# Mutational analysis of a minibinder against a SnoaL-like protein

Target, a SnoaL-like protein from Lewinellaceae: MPLPPATVRFFDRYAAYFTASDSLQVAAMYAFPASIFSATGQSVIMDRPAFLRDCELTFRKYDAVGVKRITHRLVGDSPINGVIRLVEMEWIFLDQAGERLTDFRTRYIVRDFNGHLIILGVVEVDETERLEQLLDTEA

Starting design, a 78-residue minibinder: MTREERRIYFQLAKAQLQLIGEEVDDNETIRAMVQEIAAQYADFPEVKEMLDEVAESENPKDMIDRVLARLDEEIARQ

Predicted starting complex, target first:
């Protein structure tokens, strides 16, 4: 079943800003407070300057491990109720030669405003694990 | 709140409102989205009041441009 066009457009835009390291435009696609869920716990981002700083640190980390290009694939889009959707993305990190460095999954909890989306929260499926594996093989 | 933090809040509000204005044509959808965004700024009345003006307007789509100009003025002041 093809994914909803509105979901595709939103996340293509999100991925473009993310790939360009545009922290402000990435943040503009979120509602605050935003929740981040991972294997180690939960954080709630109330502090917008802190969100922008965390984005900058994340982009520096990607650069340090050799990421030169980022591609993405929307994996799924599941309605939770009449206004909340769960969207899963696969991120694929490539080096300068175009070879896959790593990939991982992220799930986004989004609110649907008549076909227009805002991100409420993020579930890190395996990003930290996959990045740690990449760093270990470079050491 | 520091001047740098105030600047970031104005910049983020501008980016959020600009995205809505670029992507959405339906005034009732704009109103609902701007109401959601305005709720995020309960701790920063200067921004919340501007966003509420958009949401309370008879024509939210047209009001966005005026509020974006005011946000630009506030950003420049910081």

Binder helix 1 lies across a helical surface of the target that includes R13, L24, A28, R48 and P49. Binder helix 2 runs from the target's strand residues F113, H116 and I118 to its loop at A31 and F32. All structures and effects are computational, with each outcome decided by a predicted interface rather than an experiment.

## Polar contacts and their neighbours on both helices

Trial 1 combines T29I and E49A. Binder T29 rests against target F113 and hydrogen-bonds to N114, while binder E49, in helix 3, has no consistent target contact. The pair is expected to hurt greatly relative to the starting design, which remains the incumbent, or best design so far. No reliable complex is predicted. Losing the threonine hydroxyl may matter, but the mutations cannot be separated.

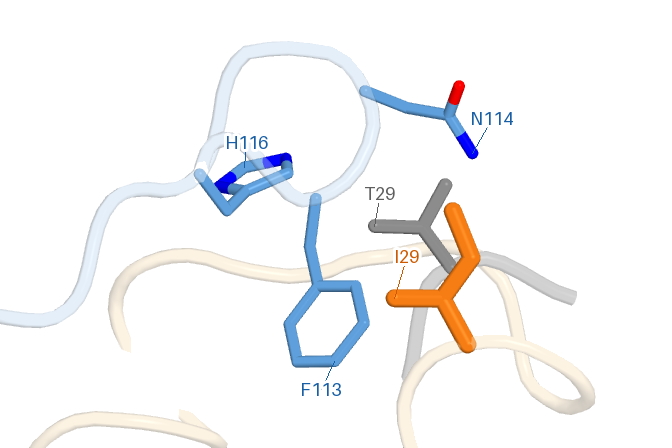
T29I beside target F113, N114 and H116, with the old side chain gray, the new one orange and target residues blue. In every panel, a dashed line is a polar contact in that particular model; only those that persist from model to model count as bonds in the text.

Trial 2 pairs T29A with Q16M. Binder Q16, in helix 1, touches target A28 and hydrogen-bonds to the backbone of Y30. Together the mutations are expected to hurt severely, and the binder's placement becomes uncertain. Neither new side chain can replace the original hydrogen bond, so either could be responsible.

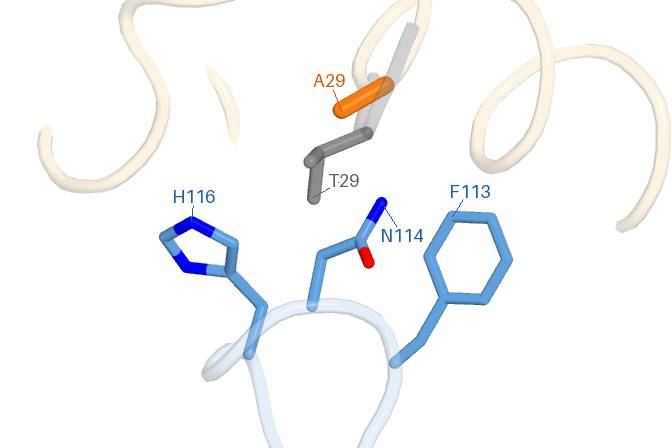
T29A with target F113, N114 and H116.

Trial 3 introduces A15I and A32R. Binder A15 grazes target L24, Q25 and A28, and binder A32 sits against target F113. This combination is also expected to hurt greatly. There is no dependable model of the complex, though larger side chains might crowd either site.

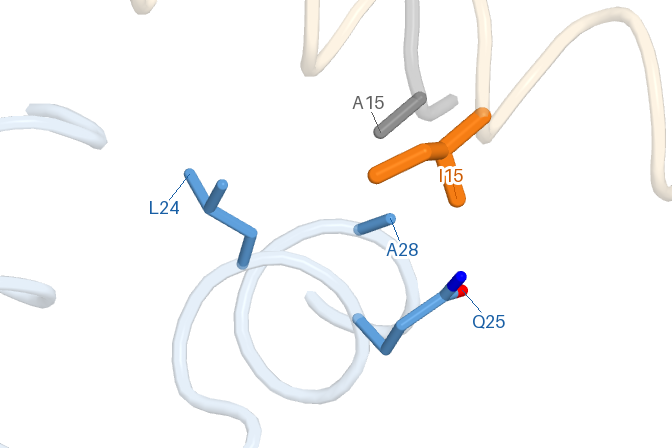
A15I near target L24, Q25 and A28.

Trial 4 makes E23D at the end of helix 1, where the glutamate lies against target R13 and forms a salt bridge with it. Although it keeps the charge, the mutation is expected to hurt badly in this background. The binder is not placed reliably, so no contacts explain the result.

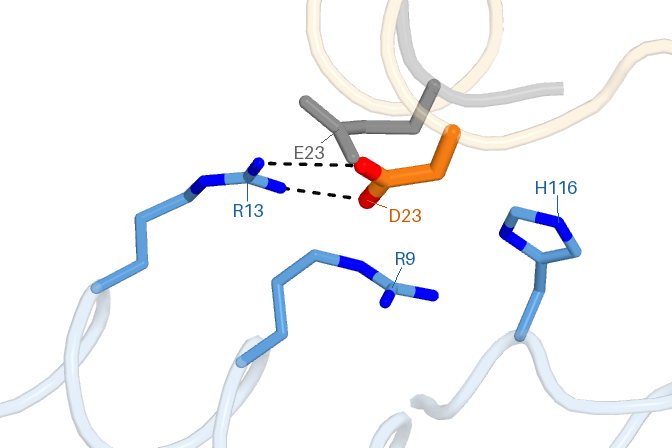
E23D with target R9, R13 and H116.

In trial 5, L12A accompanies Q40L. Binder L12 nestles among target L24, A27, A28, F32 and R48. Binder Q40 touches target A31 and F32, hydrogen-bonds to the F32 backbone, and bonds to R48 through its own backbone. The mutations are expected to hurt severely, leaving no trustworthy binding mode. Lost hydrophobic packing and a lost side-chain hydrogen bond are both plausible causes.

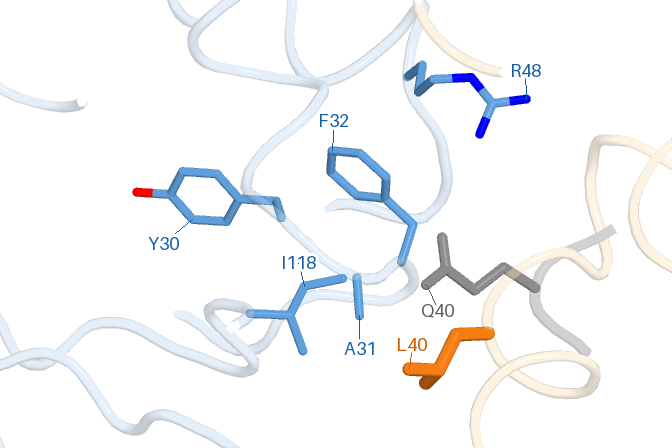
Q40L beside target A31, F32 and R48.

Trial 6 tests Q16R, replacing the glutamine that meets target A28 and the Y30 backbone. It is expected to hurt. The arginine retains those contacts, reaches target F32 and forms a salt bridge with D47, but binder Q40 loses its backbone hydrogen bond to target R48. Accommodating the longer side chain may cost more nearby than the salt bridge returns.

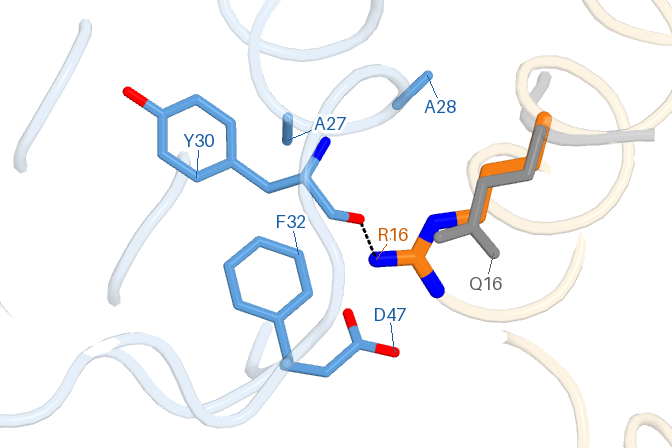
Q16R among target A28, Y30, F32 and D47.

## Helix 2 and the target's strands and loop

Trial 7 makes A32W, facing target F113, and Q40Y, facing target A31, F32 and R48. These aromatic substitutions are expected to hurt greatly. The prediction settles on no clear complex, possibly because of excess bulk at one or both positions.

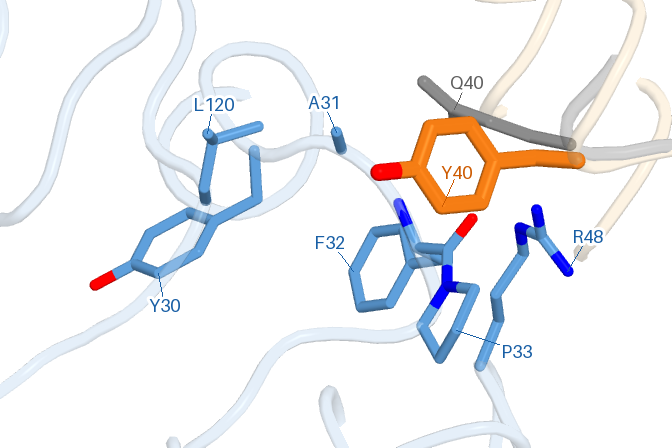
Q40Y, superimposed on the incumbent's pose, near target A31, F32 and R48.

Trial 8 introduces E36M, where the binder's glutamate lies against target F113. The mutation is expected to help, and this variant becomes the incumbent. Methionine touches the same residue, so the gain probably reflects better-matched chemistry: a flexible, nonpolar side chain can cover an aromatic ring without the cost of stripping water from a charge.

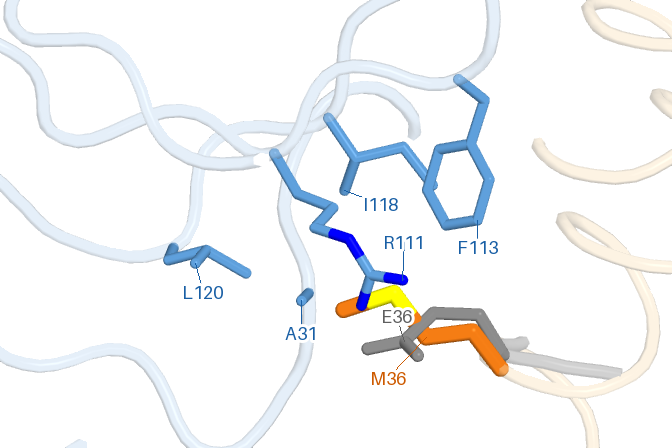
E36M with target R111, F113, I118 and L120.

Trial 9 adds Y9Q and Q40E to the new incumbent. Binder Y9 lies against target R48 and P49, and binder Q40 meets target A31, F32 and R48. The pair is expected to hurt. Binder E40 forms a salt bridge with target R48 in place of the backbone hydrogen bond, while binder Q9 keeps only target P49. Binder L12 gains target P49 and L52, and binder Q16 picks up the bond to target Y30 seen at the start. However, binder I8 loses target P49 and L52, and binder Q11 loses target L24. This suggests an unfavorable shift of helix 1, which either mutation could cause.

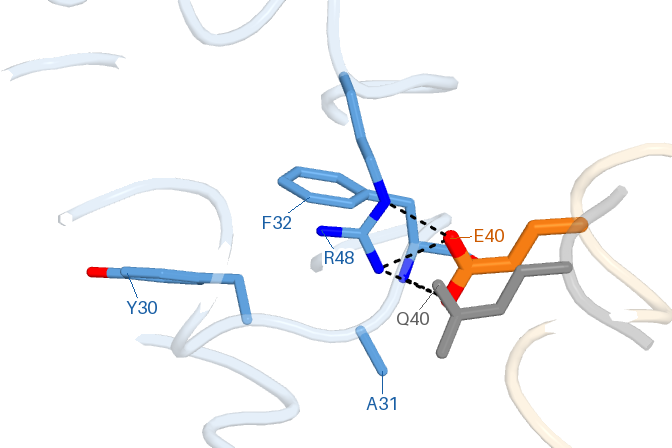
Q40E beside target A31, F32 and R48.

In trial 10, A32G removes the binder methyl group that rests on target F113. This is expected to hurt. Glycine only brushes the ring, and its flexibility may also destabilize helix 2.

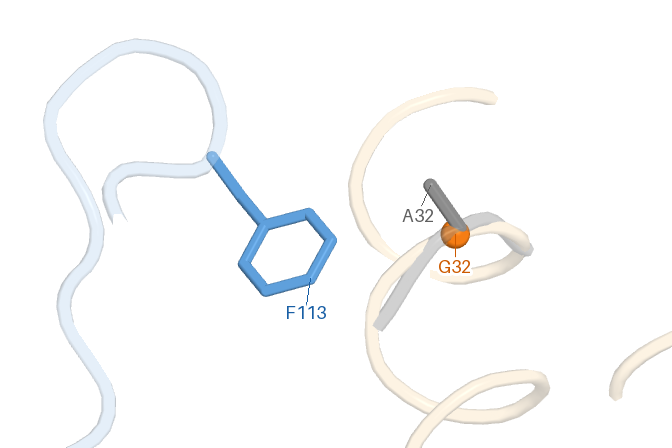
A32G opposite target F113.

Trial 11 makes M33R, where the binder's methionine fits against target F113, H116 and I118. Arginine is expected to hurt severely, and no reliable arrangement emerges. A charge is probably poorly tolerated in this largely nonpolar patch.

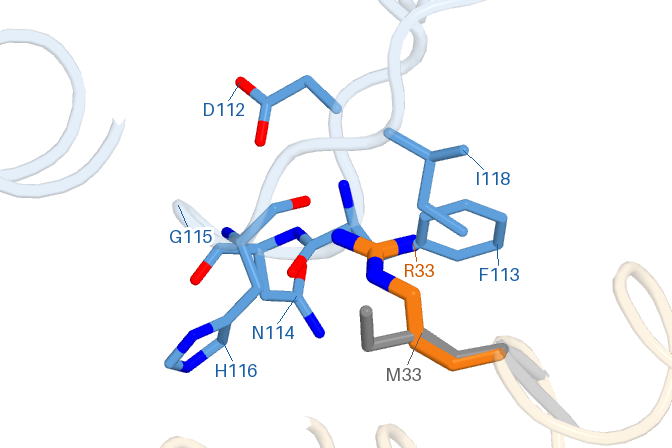
M33R, overlaid on the incumbent's pose, with target F113, H116 and I118.

## The target's helical face and adjoining surfaces

Trial 12 applies E23D to the design carrying M36, again shortening the side chain that touches and pairs with target R13. Here it is expected neither to help nor to hurt appreciably, and the incumbent stays. Aspartate keeps the salt bridge without the packing, and binder Q16 regains its bond to the target Y30 backbone. The contrast with trial 4 suggests that improved packing elsewhere can make a position more tolerant.

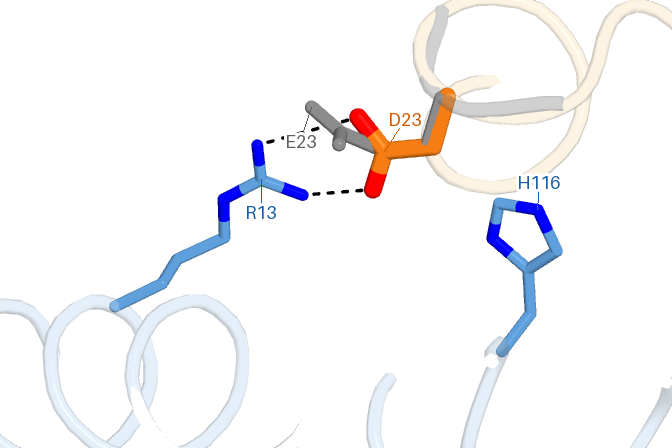
E23D with target R13 and H116.

Trial 13 combines Q18R and Q40S. Binder Q18, in helix 1, has no persistent target contact, whereas binder Q40 engages target A31, F32 and R48. The mutations are expected to help, and both are carried forward. Binder R18 hydrogen-bonds to target Q25. Binder S40 gives up target A31 and the bond to the F32 backbone, but still touches F32, keeps its backbone bond to R48 and adds a side-chain bond to that arginine. Elsewhere, binder Q16 bonds to target Y30, binder L19 reaches target A28, and binder E23 loses its packing on target R13. The new hydrogen bonds may underlie the gain, but neither mutation is tested alone.

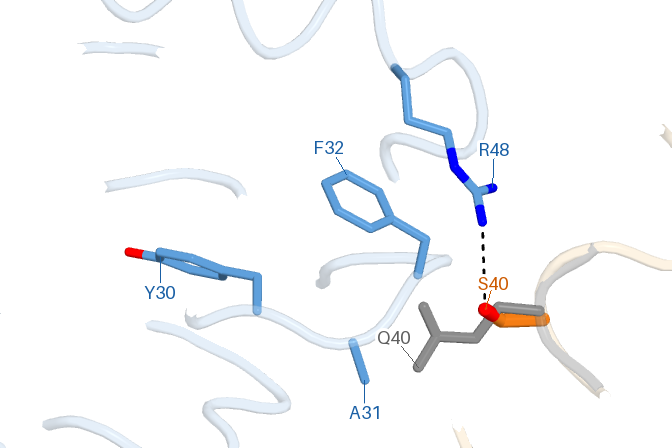
Q40S beside target A31, F32 and R48.

Trial 14 pairs L12W, at the leucine surrounded by target L24, A27, A28, F32 and R48, with M36N, at the methionine covering target F113. The pair is expected to hurt greatly, and the binding mode is unresolved. Tryptophan may overfill the leucine's space, while asparagine may forfeit the benefit of a nonpolar contact.

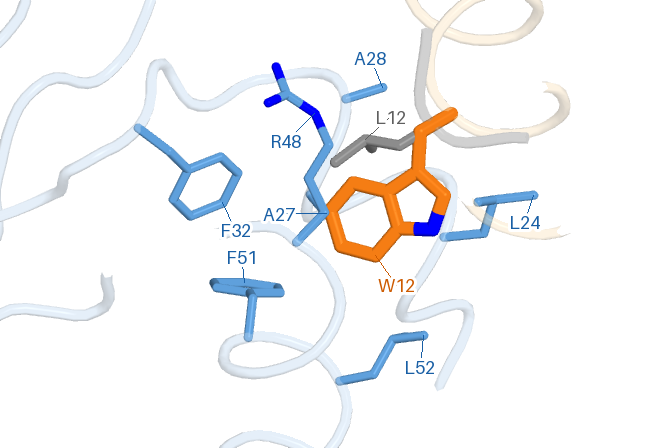
L12W among target L24, A27, A28, F32 and R48.

Trial 15 tests Q16W at the glutamine that touches target A28 and bonds to the Y30 backbone. It is expected to hurt severely, with no credible placement of the binder. Together with Q16R, this suggests that the site suits a hydrogen-bonding side chain of moderate size.

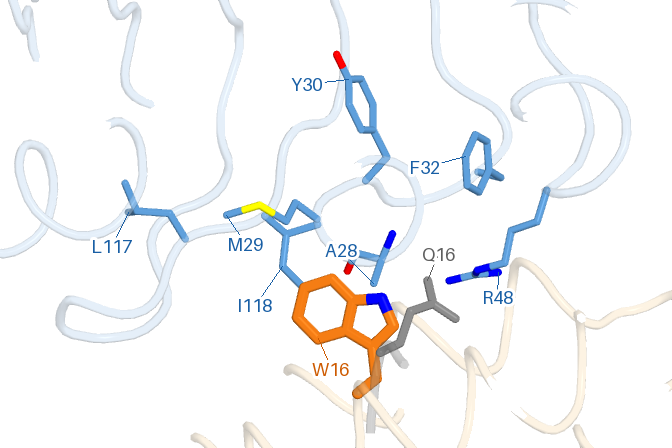
Q16W near target A28, M29, Y30 and F32.

Trial 16 makes A32W alone, replacing the alanine against target F113. The mutation is expected to hurt greatly. Tryptophan still touches that ring and binder M36 gains target I118, so the contacts do not explain the loss. Since glycine also fares worse, alanine may provide a suitable spacing between helix and ring.

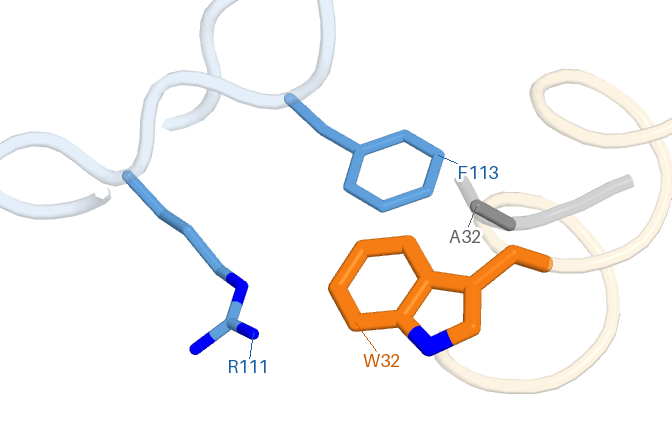
A32W with target R111 and F113.

## The interface as a whole

The best design comes from trial 13 and carries Q18R, E36M and Q40S. Its complex is predicted with confidence, and together the mutations are expected to help greatly relative to the start.

Final sequence: MTREERRIYFQLAKAQLRLIGEEVDDNETIRAMVQMIAASYADFPEVKEMLDEVAESENPKDMIDRVLARLDEEIARQ

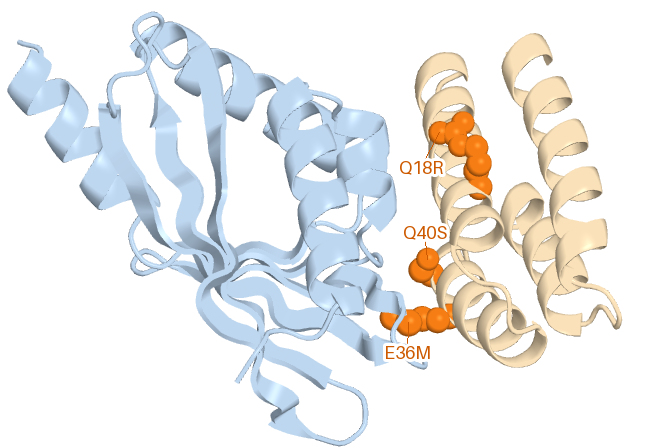
The final complex, with the target pale blue, the binder pale orange and side chains that differ from the start as orange spheres.

Against target F113, H116 and I118, the predictions favor a nonpolar face on binder helix 2: alanine at 32 and methionines at 33 and 36. On helix 1 they favor glutamine at 16 for the target Y30 backbone. The best design also keeps leucine at 12 in the hydrophobic patch around target A28 and F32, tyrosine at 9 against target R48 and P49, and threonine at 29 against target F113, although these positions are changed only in pairs. An acidic residue at binder 23 pairs with target R13, with glutamate the safer choice across backgrounds. Arginine at binder 18 and serine at 40 are favored jointly, hydrogen-bonding to target Q25 and R48, respectively.

The predictions disfavor glycine or tryptophan at binder 32, arginine at 33, glutamate at 36, and arginine or tryptophan at 16. They also caution against new salt bridges near target D47 and R48 that come at the expense of existing contacts.